Reading the interface between a minibinder and FlgN

The starting design is a 69-residue minibinder with three helices, set against the FlgN protein of Flavonifractor plautii.

Target sequence: MEYSDYLALLSELCQLFDQISHVEQQKIDAVQGHALDELNEAMKREQALTLALRGCEQKRETLLTGLGLTGISLRDMPSHCPPEYRAETSRMVEQVLKGYAVLQAAQGSARTLTELELRRVDGELARRGVEPDAESHYQASPARPTGMKTDFRA

Starting binder sequence: QLFRRLLISAYESLQELIEMFIFMFIGGKPDKKEAQEIEQRFVRTQREIVAVERAKVQALRAKEKEESQ

The predicted pose of the binder on its target:
């Protein structure tokens, strides 16, 4: 295992972030168009990308262990990597953080528009006197894990 | 109503799992109970996707029978 393999993994992560951001836009388009098939296809892609992201995290753990950098955070990597890679590592870390910010914005937009559409659909059912299924009755927004949302730029 | 069910899955599901893996990638350690709940949402989302796929196959087979009659 070489440190350049870790830099390649950071590039792969940025590509995944871009693909996930695109899927979030596909979800928005499907929700606004009431397109069941399009929403289903977008969600299938999102699941595949989520599994690819899990694969990236697993590769990170393996690579850092093999490099003797177990437990070093993404933000701390420039301080612990071989000195000849410091500048490139800092650039890639910045790229990852920027890609994540774009992804977060895309996910937030998709979540908001989906919630608005759910409220519209539930309003239509209420006007018709139709009771939603018990399985679909609880859609209260789960709080995001606050410990997991710590701004990793800080 | 399948569309409503899929909307609920889209609202509840994979954003938190994606963020959990990103959190882990940057060096974070997720709470075990939250991680388990978030991962179970992946399974629920998959069930809803399969339900839509089954409805599509059923509709296609019904159309094929009508056209062959």
């Amino acid at each position: 295992m070489e440190y350049s393999d870790y830099l390649a993994l950071l590039s792969e992560l940025c590509q995944l972030f871009d693909q996930i951001s695109h899927v979030e836009q596909q979800k928005i388009d499907a929700v606004q168009g009431h397109a069941l098939d399009e929403l289903n296809e977008a969600m299938k892609r999102e699941q595949a990308l989520t599994l690819a992201l899990r694969g990236c995290e697993q590769k990170r753990e393996t690579l850092l262990t093999g490099l003797g950098l177990t437990g070093i955070s993404l933000r701390d990597m420039p301080s612990h990597c071989p000195p000849e890679y410091r500048a490139e590592t800092s650039r890639m870390v910045e790229q990852v953080l920027k890609g994540y910010a774009v992804l977060q914005a895309a996910q937030g937009s998709a979540r908001t528009l989906t919630e608005l559409e759910l409220r519209r659909v539930d309003g239509e059912l209420a006007r018709r006197g139709v009771e939603p299924d018990a399985e679909s009755h609880y859609q209260a927004s789960p709080a995001r894990p606050t410990g997991m949302k710590t701004d990793f730029r800080a | 109503q399948l569309f409503r069910r899929l909307l609920i899955s889209a609202y509840e599901s994979l954003q938190e799992l994606i963020e959990m893996f990103i959190f882990m990638f940057i060096g974070g350690k997720p709470d075990k109970k939250e991680a388990q709940e978030i991962e179970q949402r992946f399974v629920r989302t998959q069930r809803e996707i399969v339900a839509v796929e089954r409805a599509k196959v059923q509709a296609l087979r019904a159309k094929e029978k009508e056209e062959s009659q």

The binder's first helix lies against target residues including Leu36, Met43 and Leu118. Its second runs past the target's Thr50 and Leu53 toward Leu13 and Leu74, and its third faces the target's Asn40, Lys44 and Gln47. All structures and effects here come from computer prediction, and real binding may differ.

Each variant makes a replacement in the working design, the best binder so far, and is carried forward only if it is predicted to improve on it.

Is the binder worse after R41A than the starting design is?

Prediction: Yes, it binds far worse. The binder's Arg41, in the third helix, has no lasting contact with the target, yet with alanine the complex cannot be placed reliably. The contacts do not explain this, though arginine might support the binder's own fold.

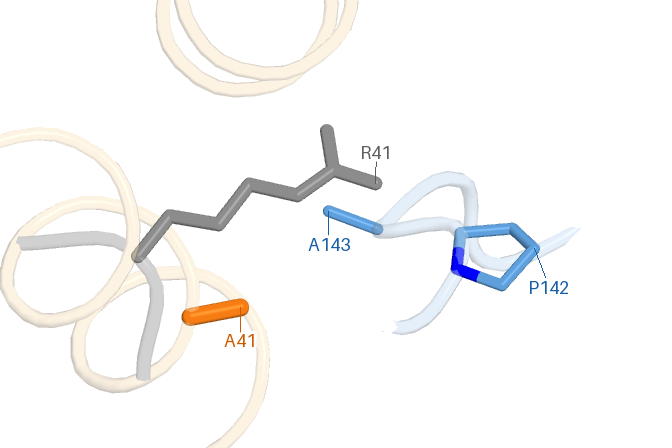
R41A near the target's Pro142 and Ala143, with the old side chain gray, the new one orange and target residues blue. These views use one predicted model apiece and draw its polar contacts as dashes; a bond that most other predictions lack is treated as absent in the text.

If we make Q1I, do we lose affinity?

Prediction: Yes, affinity falls. Neither glutamine nor isoleucine at the binder's tip holds on to the target. Packing changes elsewhere, with the binder's Tyr11 leaving the target's Leu118, for example, but there is no clear local cause.

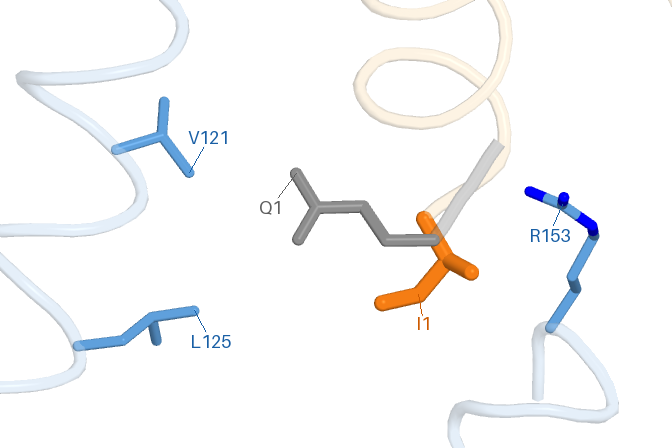
Q1I with the target's Val121, Leu125 and Arg153.

In your opinion, does L7Y push affinity up or down?

Prediction: Down. The binder's Leu7, in the first helix, nestles among the target's Val31, Thr114, Glu117 and Leu118. Tyrosine instead meets the target's Leu36, Leu39 and Asn40 as the binder shifts. The ring is probably too bulky for the space leucine fills.

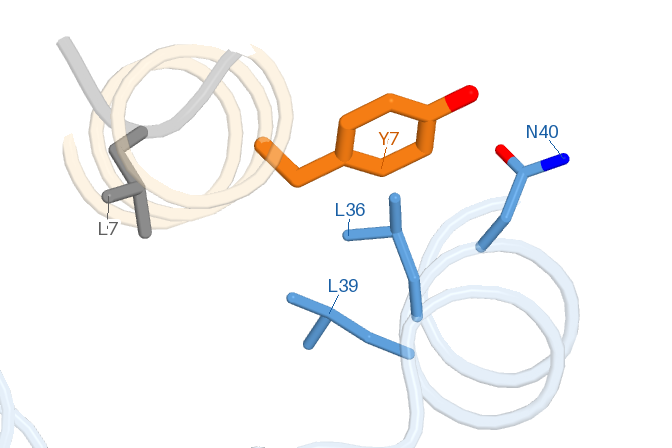
L7Y with the target's Leu36, Leu39 and Asn40, the old binder overlaid on the new pose.

Does A10D leave us with a worse binder than the working design?

Prediction: Yes, it binds worse. The binder's Ala10 rests against the target's Met43. Aspartate keeps that contact and forms a salt bridge with the target's Lys27, but also comes close to its Glu46. Repulsion, and the cost of taking a charge out of water, may outweigh the new pairing.

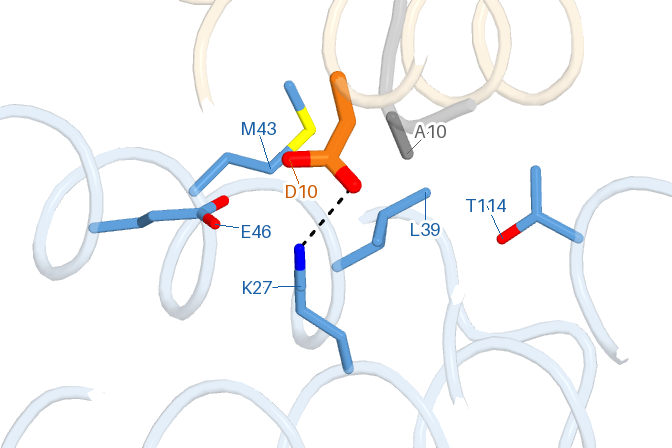
A10D with the target's Lys27, Met43 and Glu46.

If we make F25D, does affinity suffer?

Prediction: Yes, it falls steeply. In the second helix, the binder's Phe25 fills a pocket lined by the target's Leu9, Leu10, Leu13, Cys56 and Arg60. With aspartate, no dependable binding arrangement emerges. A short, charged side chain is presumably a poor match for this largely hydrophobic space.

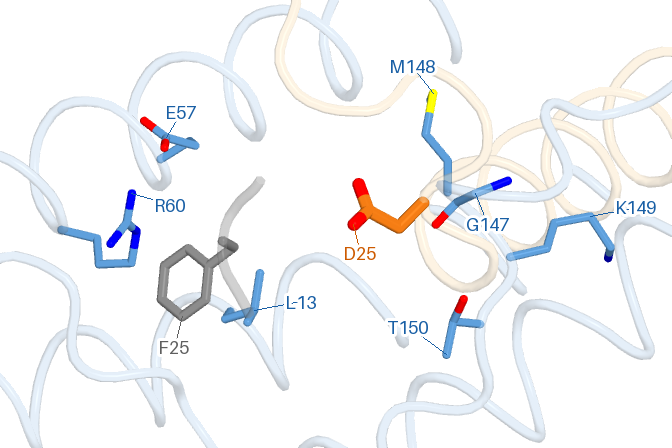
F25D with the target's Leu13, Glu57 and Arg60, the variant overlaid on the earlier design's pose.

Which way would you say F42L moves affinity?

Prediction: Neither way, it seems. The binder's Phe42, in the third helix, lies against the target's Gln47 and Leu51, while leucine only grazes these and Arg54. The binder's Gln46 gains a hydrogen bond to the target's Gln47, which may compensate. The working design keeps phenylalanine.

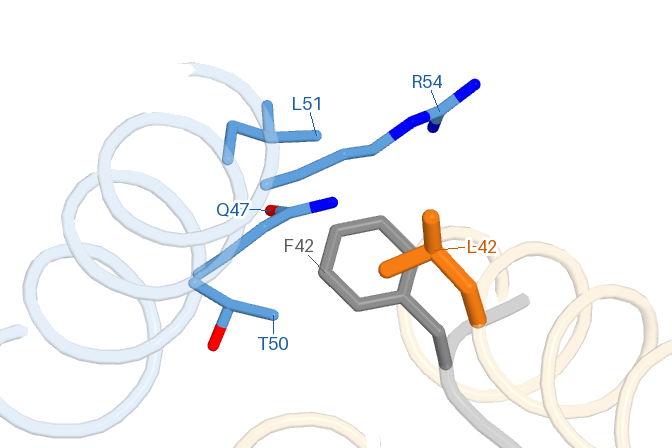
F42L with the target's Gln47, Thr50, Leu51 and Arg54.

Is the binder worse with R4E than without it?

Prediction: No, it binds about the same. The binder's Arg4 forms a salt bridge with the target's Asp122 and a hydrogen bond to the backbone of its Ser136. Glutamate gives up both and sits by the target's Leu36, near the like charge of Glu117. The binder shifts, and new contacts, including a hydrogen bond from its Gln15 to the target's Arg111, may offset the losses. Arginine stays.

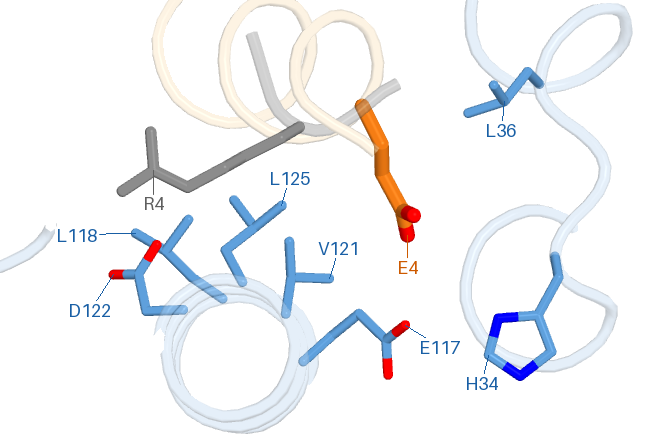
R4E with the target's Leu36, Glu117, Val121 and Asp122.

Do we lose affinity by making E53H?

Prediction: Yes, a great deal. The binder's Glu53, in the third helix, hydrogen bonds to the target's Asn40 and pairs with Lys44, though it lies near the negative Glu41. Histidine ends up against the target's Val31, His34, Leu36 and Leu39, with the binder docked differently. The ring may not suit the original polar site.

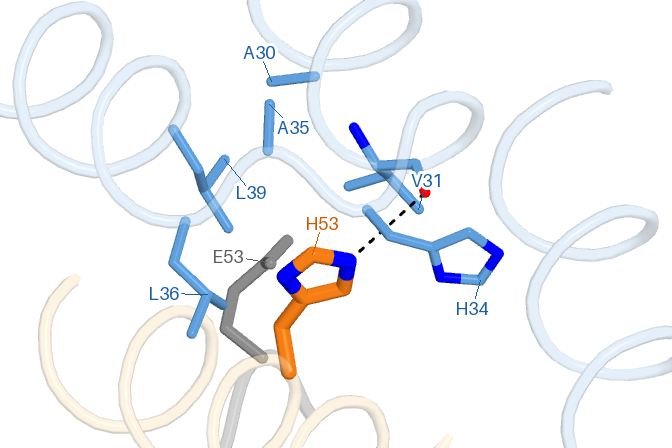
E53H with the target's Val31, His34, Leu36 and Leu39, the old binder overlaid on the new pose.

I'd welcome your opinion on F25L: does affinity go up or down?

Prediction: Down. Leucine still touches the target's Leu13, Cys56 and Arg60, but does not reach Leu9 and Leu10 as the binder's Phe25 does. Being hydrophobic appears insufficient if the side chain leaves part of the pocket empty.

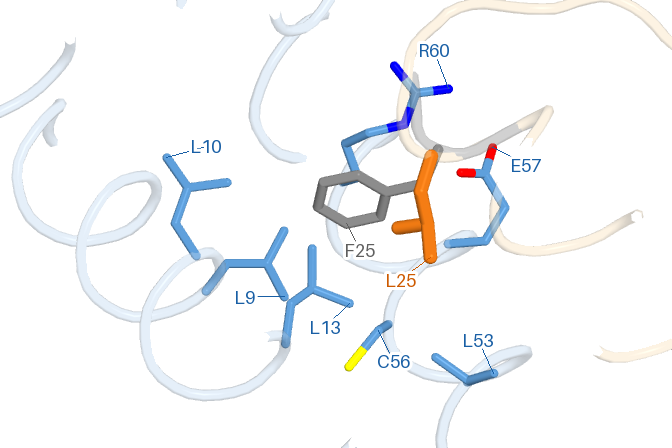
F25L with the target's Leu9, Leu10, Leu13, Cys56 and Arg60.

Does L6M make a worse binder than the working design?

Prediction: No, it binds about the same. At position 6 of the binder, methionine touches the same target residues as leucine: Leu36, Leu39, Asn40 and Met43. This patch seems to accept either medium-sized hydrophobic side chain. With no clear gain, leucine remains.

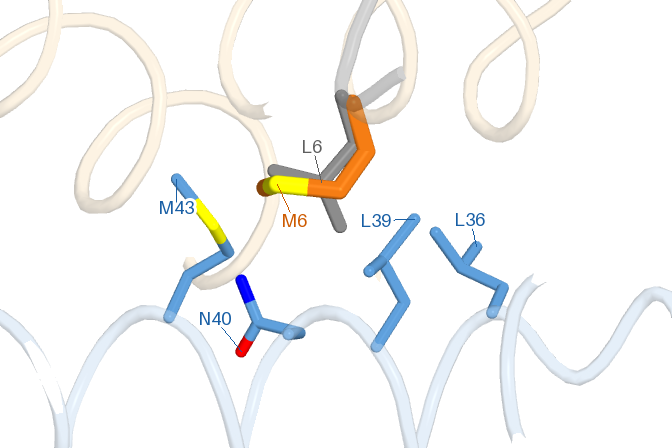
L6M with the target's Leu36, Leu39, Asn40 and Met43.

If we make E53Q, do we lose affinity?

Prediction: No, we gain it. Glutamine only brushes the target's Asn40, giving up glutamate's salt bridge with Lys44 but also its repulsion from Glu41. The binder's Phe3 gains packing against the target's Val31 and Leu39. Histidine also removes the negative charge and fares badly, so any benefit of neutrality probably depends on keeping a shape like glutamate's. E53Q joins the working design.

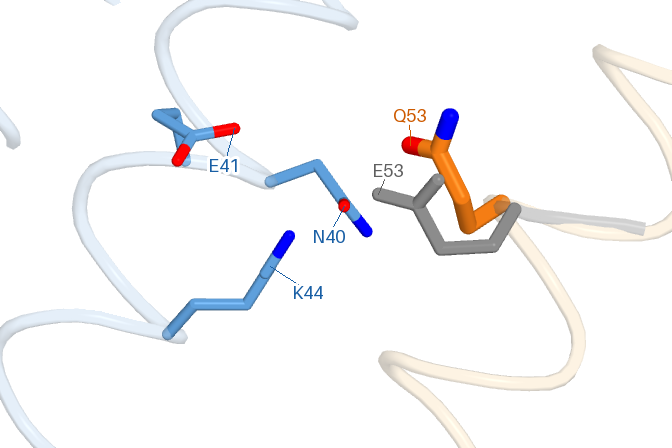
E53Q with the target's Asn40, Glu41 and Lys44.

Would you expect F25M to raise or lower affinity?

Prediction: It lowers it sharply. Like leucine, methionine reaches the target's Leu13, Cys56 and Arg60 but misses Leu9 and Leu10. The binder also shifts, and its Phe3 leaves the target's Val31 and His34. A flexible chain seems unable to anchor this pocket as the broad ring of Phe25 does.

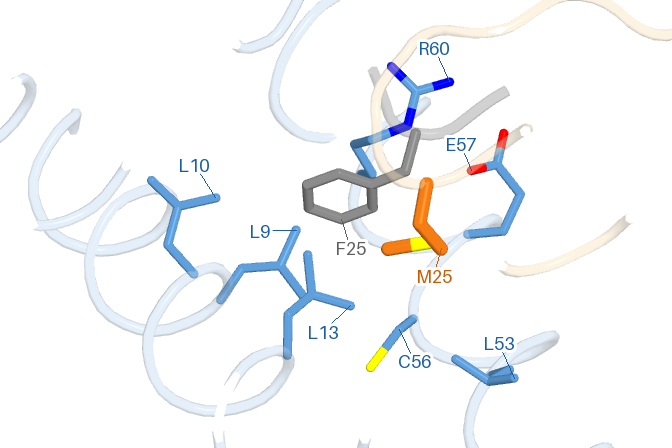
F25M with the target's Leu9, Leu10, Leu13, Cys56 and Arg60.

Is the binder worse after L17V than the working design is?

Prediction: Yes, it binds worse. The binder's Leu17, in the second helix, leans on the target's Thr50, whereas valine meets its Glu46 in a shifted pose that costs the binder's Phe3 some packing. Valine's shorter reach and lower preference for helices could both contribute.

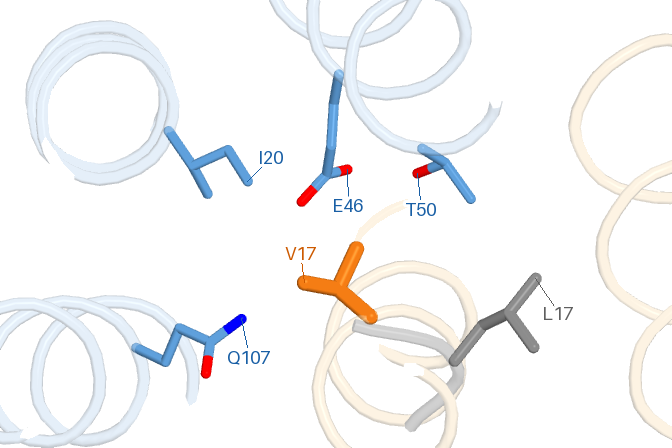
L17V with the target's Glu46 and Thr50.

If we make V52N, does affinity drop?

Prediction: Yes, it drops. The binder's Val52, in the third helix, lightly touches the target's Leu36 and Asn40, and asparagine finds no stable partner. The binder moves, loosening contacts at the start of its first helix. Even a light hydrophobic contact may help set its position.

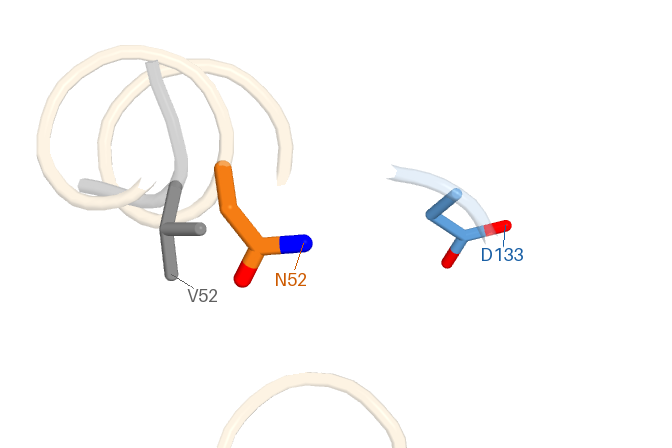
V52N with the target's Asp133, the old binder overlaid on the new pose.

What is your view of F23V: affinity up or down?

Prediction: Down, by a wide margin. In the working design, the binder's Phe23 lies against Phe152 in the target's tail. Valine loses this contact and only skims the target's Tyr100. A large ring may be needed to engage the tail, although the contact changes alone hardly explain so great a loss.

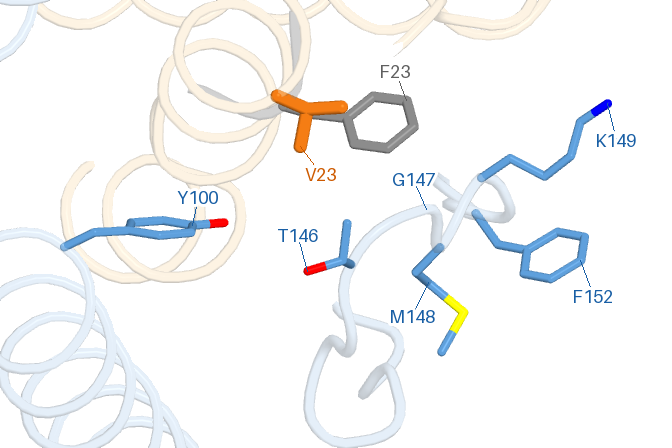
F23V with the target's Tyr100, Met148 and Phe152.

Does F3I give a worse binder than the working design?

Prediction: Yes, it binds much worse. The binder's Phe3 spreads across the target's Val31, His34, Ala35, Leu36 and Leu39. Isoleucine retains only Leu36, and the binder's Leu7 also loses the target's Val31. The smaller, branched side chain apparently cannot cover this patch.

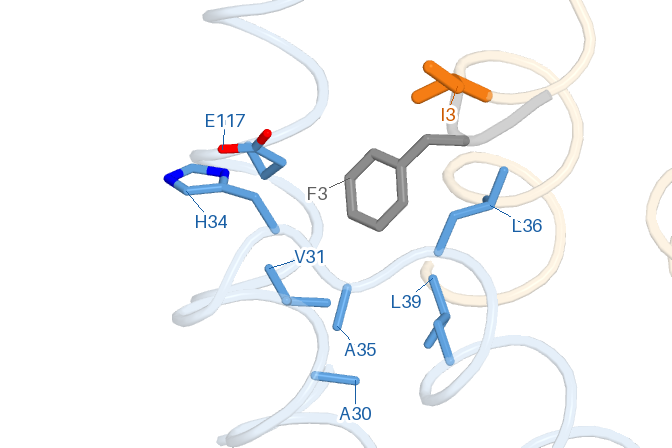
F3I with the target's Val31, His34, Ala35, Leu36 and Leu39.

If we make I49T, do we lose affinity?

Prediction: No, we gain it. The binder's Ile49, in the third helix, sits against the target's Met43, Lys44 and Gln47. Threonine keeps the packing with Met43 and Lys44, adds packing with Asn40, and hydrogen bonds to Gln47. Branched like isoleucine but carrying a hydroxyl, it seems better matched to this partly polar surface. I49T joins E53Q in the working design.

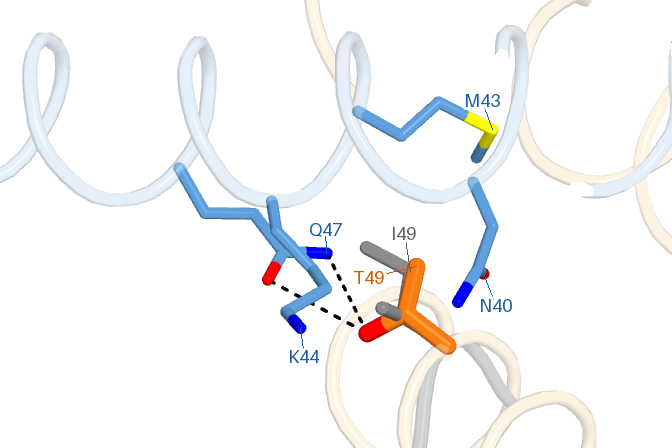
I49T with the target's Asn40, Met43, Lys44 and Gln47.

I'd welcome your opinion on whether F42M pushes affinity up or down.

Prediction: Down. Methionine touches the target's Gln47, Thr50 and Leu51, just as the binder's Phe42 now does. Farther away, the binder's Gln15 loses its hydrogen bond to the target's Gln107 backbone, and its Met20 leaves the target's Met148. Leucine is tolerated here in the starting design, so loss of the ring is not a sufficient explanation.

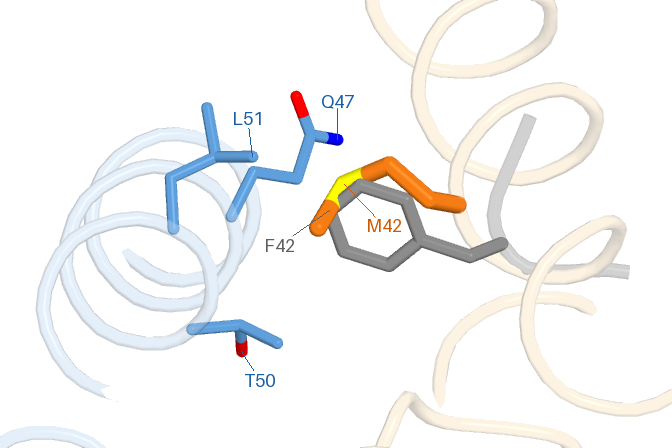
F42M with the target's Gln47, Thr50 and Leu51.

Is the binder worse after F3Y than the working design is?

Prediction: Yes, it binds far worse. Tyrosine keeps the contacts of the binder's Phe3 with the target's His34 and Leu36, but leaves Ala35 and Leu39, touching Val121 and hydrogen bonding to Glu117 instead. The binder's Leu7 loses the target's Val31 and Thr114. The hydroxyl may draw the ring out of place, so that, as with isoleucine, the patch is poorly covered.

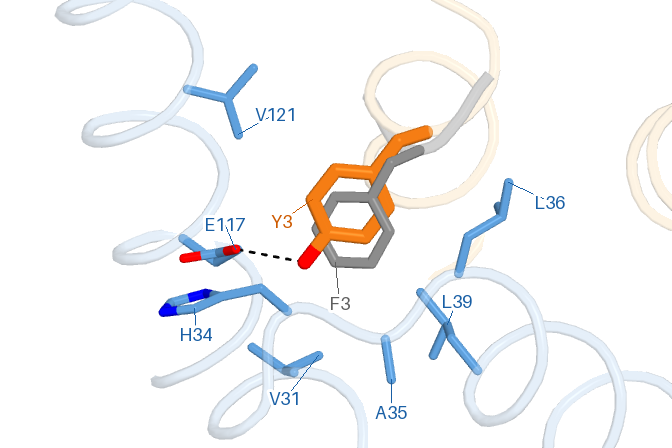
F3Y with the target's His34, Leu36, Leu39, Glu117 and Val121.

The best design overall carries I49T/E53Q. It is predicted to bind better than the starting design, with a confidently modelled interface.

Final binder sequence: QLFRRLLISAYESLQELIEMFIFMFIGGKPDKKEAQEIEQRFVRTQRETVAVQRAKVQALRAKEKEESQ

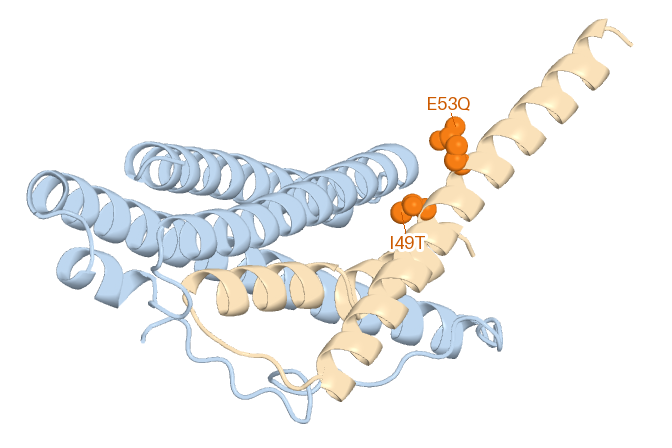
The final complex, with the target pale blue, the binder pale orange and the side chains changed by I49T/E53Q as orange spheres.

For this target, the predictions favor well-fitted hydrophobic anchors. Binder position 3 wants phenylalanine over the target's His34 to Leu39 patch, position 25 wants it in the pocket by the target's Leu9, Leu10 and Leu13, and position 23 wants it beside the target's tail. Leucine at binder positions 7 and 17, alanine at 10 and valine at 52 appear to support that fit. Facing the target's polar Asn40, Glu41, Lys44 and Gln47, the predictions favor neutral polar side chains of suitable shape: threonine at binder position 49 and glutamine at 53.

There is some modelled latitude for glutamate at binder position 4, methionine at 6 and leucine, though not methionine, at 42. The predictions argue against shrinking the aromatic anchors, putting tyrosine at 3 or 7, placing aspartate at 10 or 25, or using histidine at 53. They also favor keeping the binder's Gln1 and especially Arg41, even though neither makes lasting contact with the target.